# Redesigning an antibody Fv against a lipocalin-like protein

The target is a lipocalin-like domain-containing protein from Bacteroidota.

Target sequence: MKLKHIILFATLLLLISCNLKSPGVPKEKLNYVGRWESLSMKLVITKDGSVEYERVEAGTSKSANAPLQKFEGDNFVIGALGINTTFVVSKPPHEENGIWKMTVDGEELQRTMQ

Starting heavy chain (HC) and light chain (LC), each numbered sequentially: VH: QVQLQHSGGGLEQPGGSLRISCAASGFTFSNYVFSWVRQAPGKGLQWVSTILESGSGTHYADSVRGRFTVSRDTSKNMVYLQMNSLRVEDTALYYCVKIYRYFHFWGQGTLVTVSS VL: DIQMTQSPATLSVSPGETVTLSCRASQSIGNNVAWYRHKAGQAPMILVSGASTRASGAPARFSGSGYGTEFTLTITSLQSEDFAVYYCLQLKTFLLTFGQGTKVEVK

Structure prediction before any mutation:
Amino acid sequence: MKLKHIILFATLLLLISCNLKSPGVPKEKLNYVGRWESLSMKLVITKDGSVEYERVEAGTSKSANAPLQKFEGDNFVIGALGINTTFVVSKPPHEENGIWKMTVDGEELQRTMQ
Amino acid sequence: QVQLQHSGGGLEQPGGSLRISCAASGFTFSNYVFSWVRQAPGKGLQWVSTILESGSGTHYADSVRGRFTVSRDTSKNMVYLQMNSLRVEDTALYYCVKIYRYFHFWGQGTLVTVSS
Amino acid sequence: DIQMTQSPATLSVSPGETVTLSCRASQSIGNNVAWYRHKAGQAPMILVSGASTRASGAPARFSGSGYGTEFTLTITSLQSEDFAVYYCLQLKTFLLTFGQGTKVEVK
């Protein structure tokens, strides 16, 4: 293996590694941080941008754990290595009678832990 | 095989208390949202309470809020409904329902009778 | 709170007929509707989820439609076990709401 190819591979791995990290949750979006639950979905967002997601439908479940990449308006995007998923937020985090809620992919979520 | 096993029903006086239970088994995923649904004699189905996976996400119908408490024991895969300050109108068949978004799995129900 | 209004309250029909049951939401709930058949002495049986998806194990004679505020359940070629009470349920919000029921009875 040539020395130039080793350096190129190391540089490429560093670029891929940077895409595996999250910039974190921006200050103006900190209300998104927490554990959120609906009738069929669980979503955990941390301040440093770790996102855990599980959805149950028709007797099966789908889950992912991936870094937060960005917000697009109220929506947010998770993913790594160019494989991204957009969560569509039709009602951003807001408080109703002491309970924090938001609507993601058409489902109402309640924040159950901060 | 999904199973929901009821226990704890029976007869109580107005103002009394009763705890009913539901044991869940046969699932391969971690999201366990449960509801209690009841049917009083001669009446339709009425939603009573929902508990989310964390146990701190609880919701109640207005008619039971402040009197009933839904809870769960994750180590035993159990869901409970503590019914306090019982009224005659709480007389019903109580169903435990595991939610796959649309109430897919119903237990057979447990009868709660409140009379003097 | 979201109210679910079913009509008619009672429907008298003969075996083999085709019937349509209606459910109206007081505000838009998208497709967040399920339909149930409830025979006396049995647990409710889900027939339709997501307004139009027939549930696993539900007979093919059941179909649902609707979006927003208006929803229907159609039963083709009504069978003896179909004389029961039918409920719609909204699951848009955490405060879940059944309709009051439609009783389907023998004419």

All structures and binding effects here are computed, and none has been tested experimentally.

## HC Leu52 to Glu and HC Arg101 to Val

Problem: HC Leu52 in CDR-H2 rests against target Glu37, while HC Arg101 in CDR-H3 touches target Ser40 near Arg55. Is this variant a downgrade from the start, our initial working design?

Solution: Yes, a large predicted downgrade, with no reliable binding pose. HC Glu52 may repel target Glu37, though either replacement could be responsible.

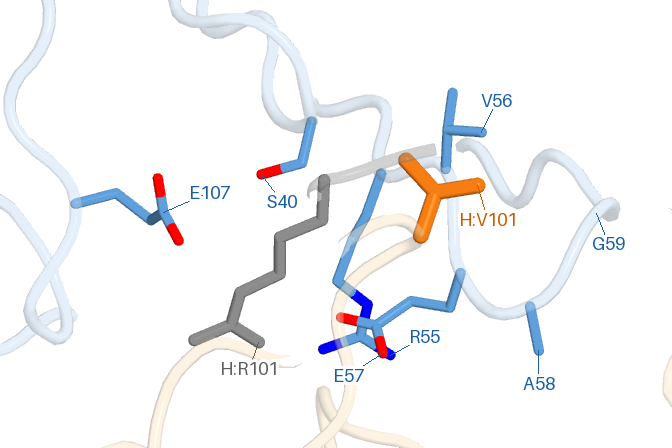
HC Arg101 to Val near target Ser40 and Arg55, with the old side chain gray, the new one orange and target residues blue. The close-ups each come from a single predicted structure, whose polar contacts are dashed; a bond that most other predictions lack is treated as absent in the text.

## HC Gly57 to Arg and HC Arg101 to Tyr

Problem: HC Gly57 in CDR-H2 grazes target Gln110 and Thr112, and HC Arg101 meets target Ser40. Are these replacements enhancing, neutral or detrimental?

Solution: Strongly detrimental to predicted affinity, and the pose becomes uncertain. Arginine may need more room than the glycine site offers, but its effect is not isolated.

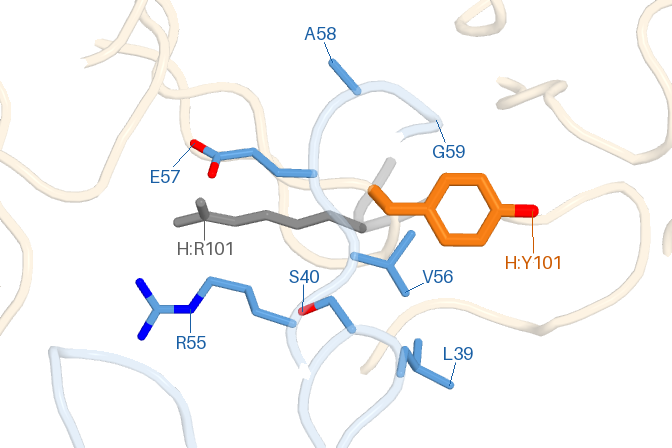
HC Arg101 to Tyr near target Ser40, Arg55 and Val56.

## HC Ser54 to Lys and LC Leu91 to Trp

Problem: HC Ser54 in CDR-H2 hydrogen-bonds to target Glu37 through backbone and side chain. LC Leu91 in CDR-L3 touches target Leu39. Should this pair be avoided?

Solution: Yes, predicted binding drops sharply, and no dependable complex emerges. Lysine probably cannot reproduce serine's short hydrogen bond, and tryptophan may crowd target Leu39.

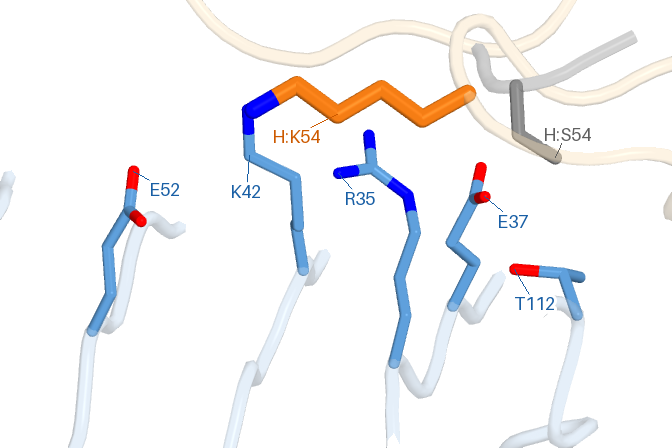
HC Ser54 to Lys, overlaid on the earlier pose, near target Arg35 and Glu37.

## HC His59 to Thr

Problem: HC His59 in CDR-H2 hydrogen-bonds to target Gln110. Would this variant bind better or worse than the working design?

Solution: Worse; predicted binding drops, and the antibody's placement is uncertain. Threonine can form hydrogen bonds too, but may be too short to reach.

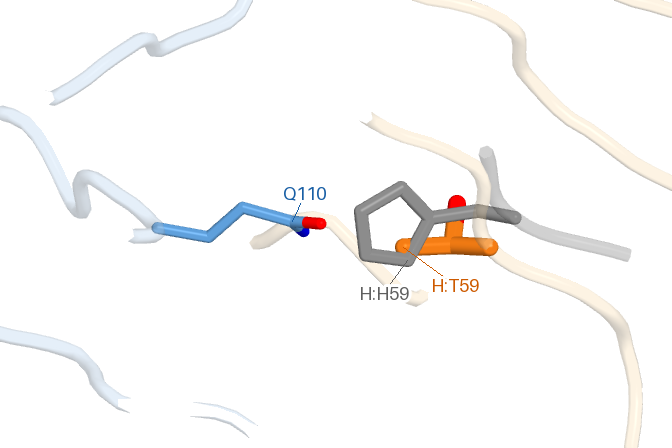
HC His59 to Thr beside target Gln110.

## LC Phe94 to His and LC Leu96 to Val

Problem: In CDR-L3, LC Phe94 lies against target Ser38, Leu39, Glu108, Leu109 and Gln110, with a backbone hydrogen bond to Glu108. LC Leu96 brushes target Leu39. Should this variant count as a downgrade?

Solution: Yes, a severe predicted downgrade, without a trustworthy pose. Both side chains shrink and histidine is more polar, so together they plausibly weaken hydrophobic packing.

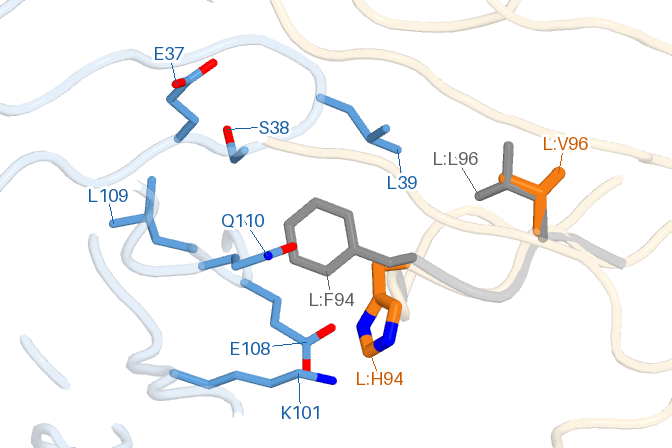
LC Phe94 to His and LC Leu96 to Val, overlaid on the earlier pose, near target Leu39 and Leu109.

## HC Ile99 to Trp and LC Phe94 to Tyr

Problem: HC Ile99 in CDR-H3 and LC Phe94 both contact target Leu39. Is enlarging them enhancing, neutral or detrimental?

Solution: Highly detrimental in the prediction, which leaves the binding mode unresolved. The space around target Leu39 may not accept a bulky indole, an added hydroxyl, or both.

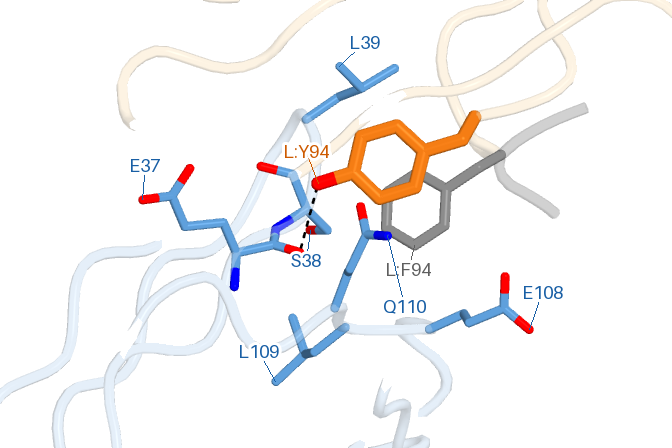
LC Phe94 to Tyr near target Leu39, Glu108 and Gln110.

## HC Ser30 to Glu and HC Ile99 to Tyr

Problem: HC Ser30 in CDR-H1 hydrogen-bonds to target Glu54, and HC Ile99 touches target Leu39. Should these replacements be avoided?

Solution: Yes, modelled binding falls steeply, with no credible pose. Repulsion from target Glu54 and crowding at target Leu39 are both possible causes.

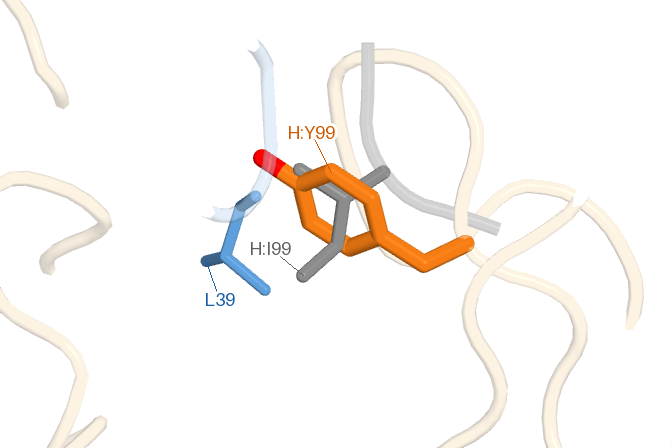
HC Ile99 to Tyr beside target Leu39.

## HC Leu52 to Met

Problem: HC Leu52 sits against target Glu37. If we order this variant, should we expect better or worse binding?

Solution: Much worse; predicted binding drops and the pose is unreliable. Methionine is also hydrophobic, so leucine's branched shape may matter, which would also fit the earlier glutamate result.

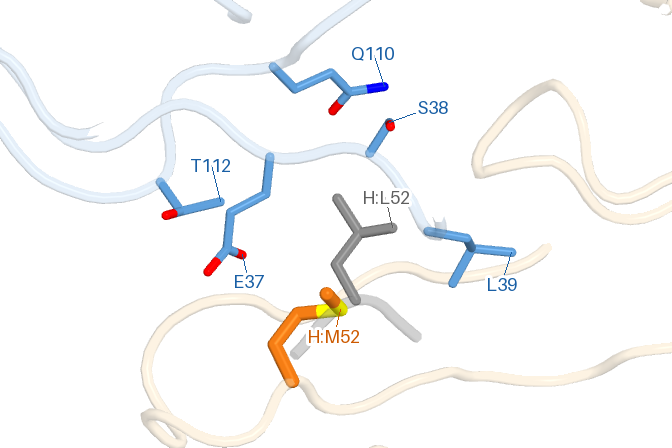
HC Leu52 to Met near target Glu37 and Gln110.

## HC Asn31 to Tyr and HC Ser56 to Leu

Problem: HC Asn31 in CDR-H1 and HC Ser56 in CDR-H2 hydrogen-bond to the target backbone at Ser40 and Thr112, respectively. Is this variant a downgrade?

Solution: No, a predicted upgrade, and it becomes the working design. HC Tyr31 lies against target Val56 and Ser61, HC Leu56 meets target Thr112 and Met113, and HC Tyr32 gains contact with target Val56. The added packing seems to outweigh the lost hydrogen bonds, though neither replacement can be credited alone.

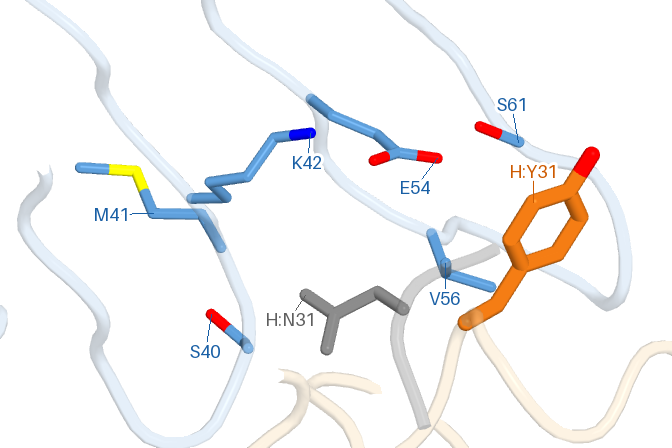
HC Asn31 to Tyr near target Ser40, Val56 and Ser61.

## LC Phe94 to Pro

Problem: LC Phe94 spans the target patch around Leu39 and Leu109. Is proline here enhancing, neutral or detrimental?

Solution: Strongly detrimental to computed binding, with no convincing pose. Proline removes the aromatic ring and the backbone NH while constraining the loop, any of which could spoil the fit.

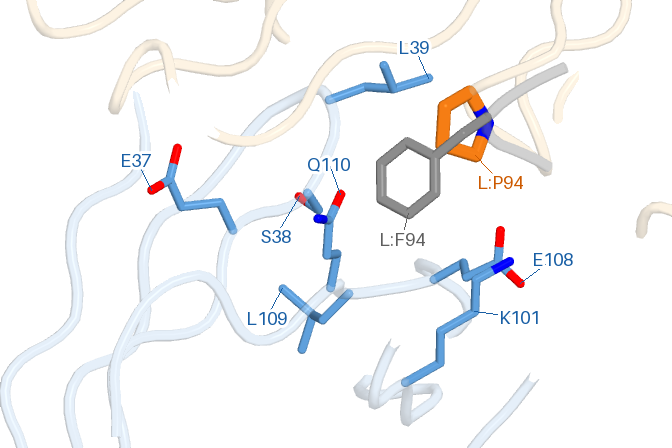
LC Phe94 to Pro, overlaid on the earlier pose, near target Leu39, Glu108 and Leu109.

## HC Leu56 to Ser

Problem: HC Leu56 touches target Thr112 and Met113. Should restoring serine, while keeping HC Tyr31, be avoided?

Solution: Yes, predicted binding drops greatly, and the pose is no longer dependable. This isolates HC Leu56 as important alongside HC Tyr31, probably because it covers a target loop surface that serine cannot.

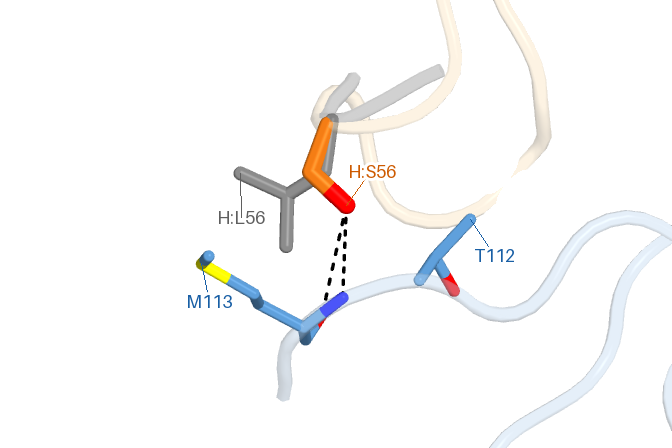
HC Leu56 to Ser beside target Thr112 and Met113.

## HC His59 to Tyr and LC Phe94 to Ile

Problem: HC His59 hydrogen-bonds to target Gln110, which also belongs to the patch under LC Phe94. Would this variant bind better or worse than the working design?

Solution: Far worse by prediction, with no settled placement. Tyrosine may misalign the hydrogen bond, and isoleucine may be a poor substitute for a flat ring.

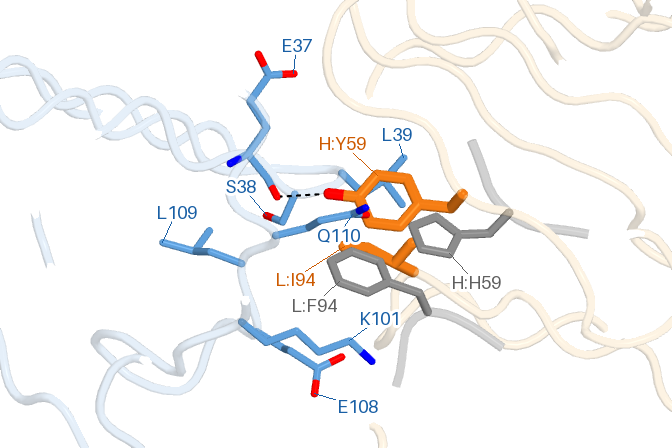
LC Phe94 to Ile and HC His59 to Tyr near target Leu39 and Gln110.

## HC Glu53 to Gln

Problem: In the working design, HC Glu53 in CDR-H2 makes a backbone hydrogen bond to target Glu37 and sits near the like charge of target Glu54. Is glutamine a downgrade?

Solution: No, a large predicted upgrade, and it is carried forward. HC Gln53 rests against target Glu37 and hydrogen-bonds to the target backbone at Ser38 and Met41. HC Tyr31, Leu52 and Ser54 gain packing with target Glu54, Gln110 and Arg35, respectively, and HC Arg101 is no longer close to target Arg55.

The amide likely relieves repulsion in this acidic area. It also supplies a hydrogen-bond donor that glutamate lacks, with almost no change in size.

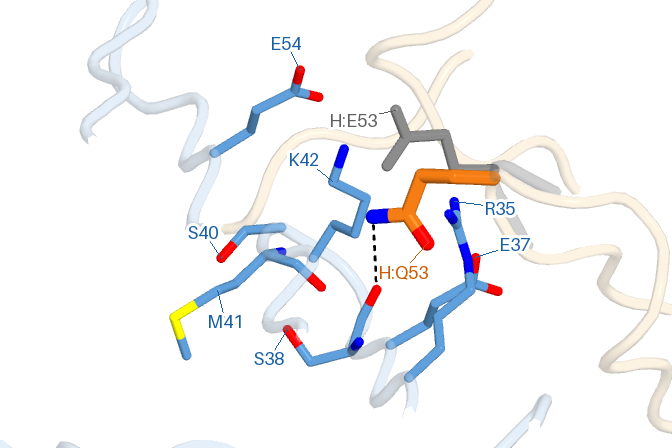
HC Glu53 to Gln near target Glu37, Ser38, Met41 and Glu54.

## HC Tyr32 to Leu and HC Ile99 to Leu

Problem: HC Tyr32 in CDR-H1 contacts target Val56, while HC Ile99 now only skims target Leu39. Is this pair enhancing, neutral or detrimental?

Solution: About neutral for predicted affinity, so the working design stays. HC Leu32 has no steady contact, but HC Leu99 engages target Leu39, and HC Phe29 reaches target Val56, Gly59 and Ser61. HC Tyr31, Val33 and Gln53 lose packing with target Ser61, Leu39 and Glu37, respectively. Gains and losses apparently cancel.

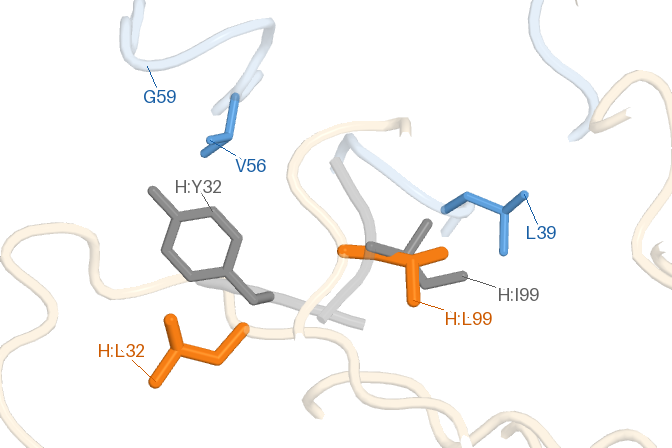
HC Ile99 to Leu and HC Tyr32 to Leu near target Leu39 and Val56.

## HC Tyr31 to Lys and HC Arg101 to Gly

Problem: HC Tyr31 touches target Glu54, Val56 and Ser61, and HC Arg101 now forms a salt bridge with target Glu107. Should these replacements be avoided?

Solution: No, they boost predicted binding, and both enter the working design. HC Lys31 lies against target Glu54, forms a salt bridge with it and hydrogen-bonds to target Ser61. HC Gly101 gives up the old bridge and only brushes target Leu39 and Ser40. The new charge pair may explain the gain, but glycine could also help by relaxing CDR-H3.

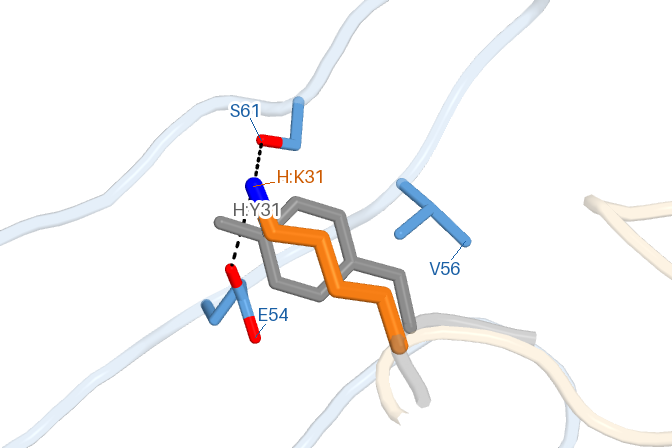
HC Tyr31 to Lys near target Glu54, Val56 and Ser61.

## HC Val33 to His and LC Asn32 to Lys

Problem: HC Val33 in CDR-H1 contacts target Leu39, while LC Asn32 in CDR-L1 has no consistent target partner. If we order this variant, should we expect better or worse binding?

Solution: Much worse; predicted binding drops. HC His33 still touches target Leu39 and hydrogen-bonds to the target backbone at Ser38. LC Lys32 pairs with target Glu107 but approaches the positive target Arg55. Meanwhile, HC Lys31 loses its salt bridge to target Glu54, and HC Tyr32 leaves target Val56. These losses may outweigh the new bonds.

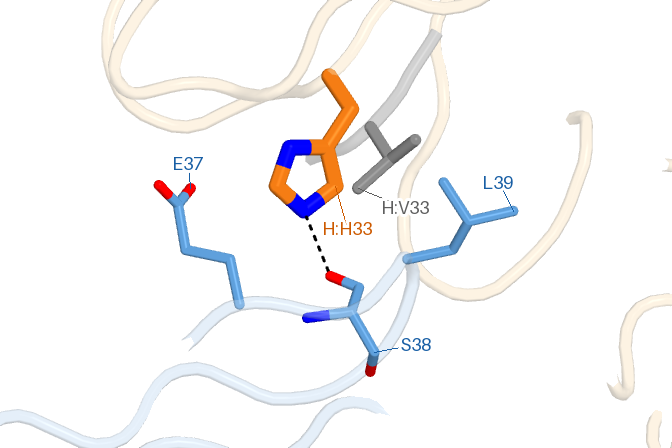
HC Val33 to His near target Glu37, Ser38 and Leu39.

## HC Val33 to His and HC Phe103 to Asp

Problem: HC Val33 rests on target Leu39, and HC Phe103 in CDR-H3 makes no stable target contact. Is this variant a downgrade?

Solution: Yes, a large predicted downgrade. HC His33 hydrogen-bonds to the target backbone at Ser38 and Leu39, HC Tyr100 bonds to target Glu54, and HC Tyr102 touches target Glu57. HC Asp103 finds no partner. HC Lys31 and Tyr32 again lose target Glu54 and Val56, suggesting that histidine displaces its neighbours.

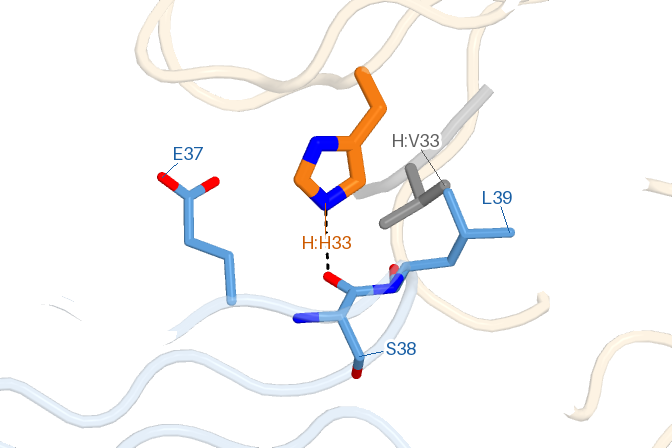
HC Val33 to His beside target Ser38 and Leu39.

## HC Val33 to His and LC Gly30 to Asp

Problem: HC Val33 touches target Leu39, whereas LC Gly30 in CDR-L1 has no lasting target contact. Is this pair enhancing, neutral or detrimental?

Solution: Strongly detrimental to predicted affinity. HC His33 touches target Leu39 and bonds to the Ser38 backbone, while LC Asp30 stays unengaged. HC Lys31, Tyr32 and Leu52 lose packing with target Glu54, Val56 and Gln110, respectively. Histidine is never tested alone, but similar losses with different partners make it the likely cause.

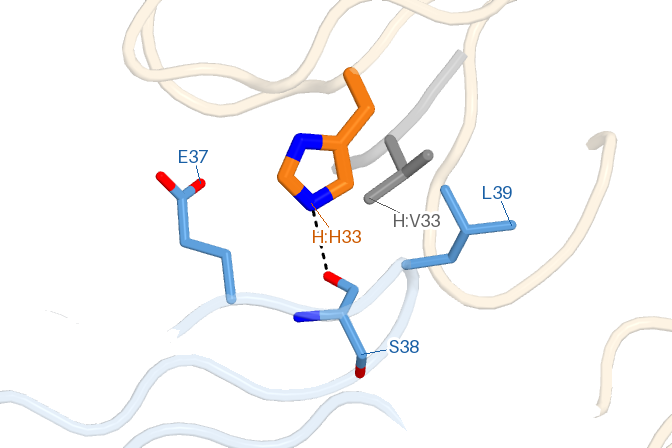
HC Val33 to His with target Glu37, Ser38 and Leu39.

## What this target wants from a binder

The best design carries HC Asn31 to Lys, HC Glu53 to Gln, HC Ser56 to Leu and HC Arg101 to Gly. It is predicted to bind far better than the start, with a confidently modelled interface.

Final sequences: VH: QVQLQHSGGGLEQPGGSLRISCAASGFTFSKYVFSWVRQAPGKGLQWVSTILQSGLGTHYADSVRGRFTVSRDTSKNMVYLQMNSLRVEDTALYYCVKIYGYFHFWGQGTLVTVSS VL: DIQMTQSPATLSVSPGETVTLSCRASQSIGNNVAWYRHKAGQAPMILVSGASTRASGAPARFSGSGYGTEFTLTITSLQSEDFAVYYCLQLKTFLLTFGQGTKVEVK

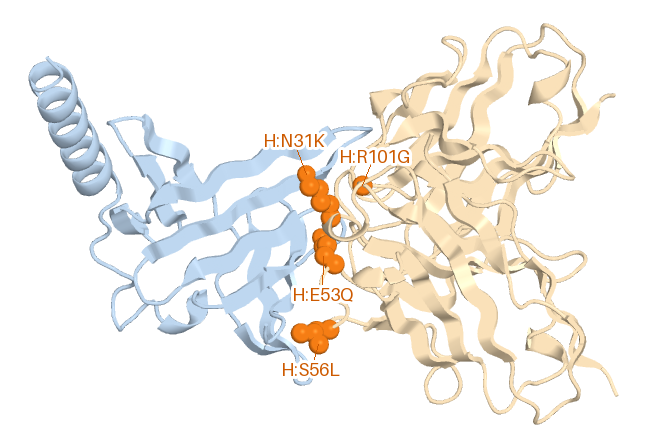
The final complex, with the target pale blue, the binder pale orange and side chains that differ from the start as orange spheres.

The predictions favor a close hydrophobic fit around target Leu39, supplied by HC Val33, HC Ile99, LC Leu91 and LC Phe94. Leucine at HC 99 appears tolerable in the pairing tested. They also favor leucines at HC 52 and HC 56, against target Glu37 and Thr112, while HC Tyr32 and Tyr100 cover target Val56.

At the polar contacts, they favor hydrogen-bond donors and complementary charge: HC Lys31 for target Glu54, neutral HC Gln53 for the target backbone, HC Ser54 for target Glu37 and HC His59 for target Gln110.

They disfavor acidic side chains near target Glu37 and Glu54, larger rings crowded around target Leu39, and every tested replacement of LC Phe94, although much of this evidence comes from paired replacements. New hydrogen bonds are not expected to pay off when they cost the neighbouring CDR-H1 contacts.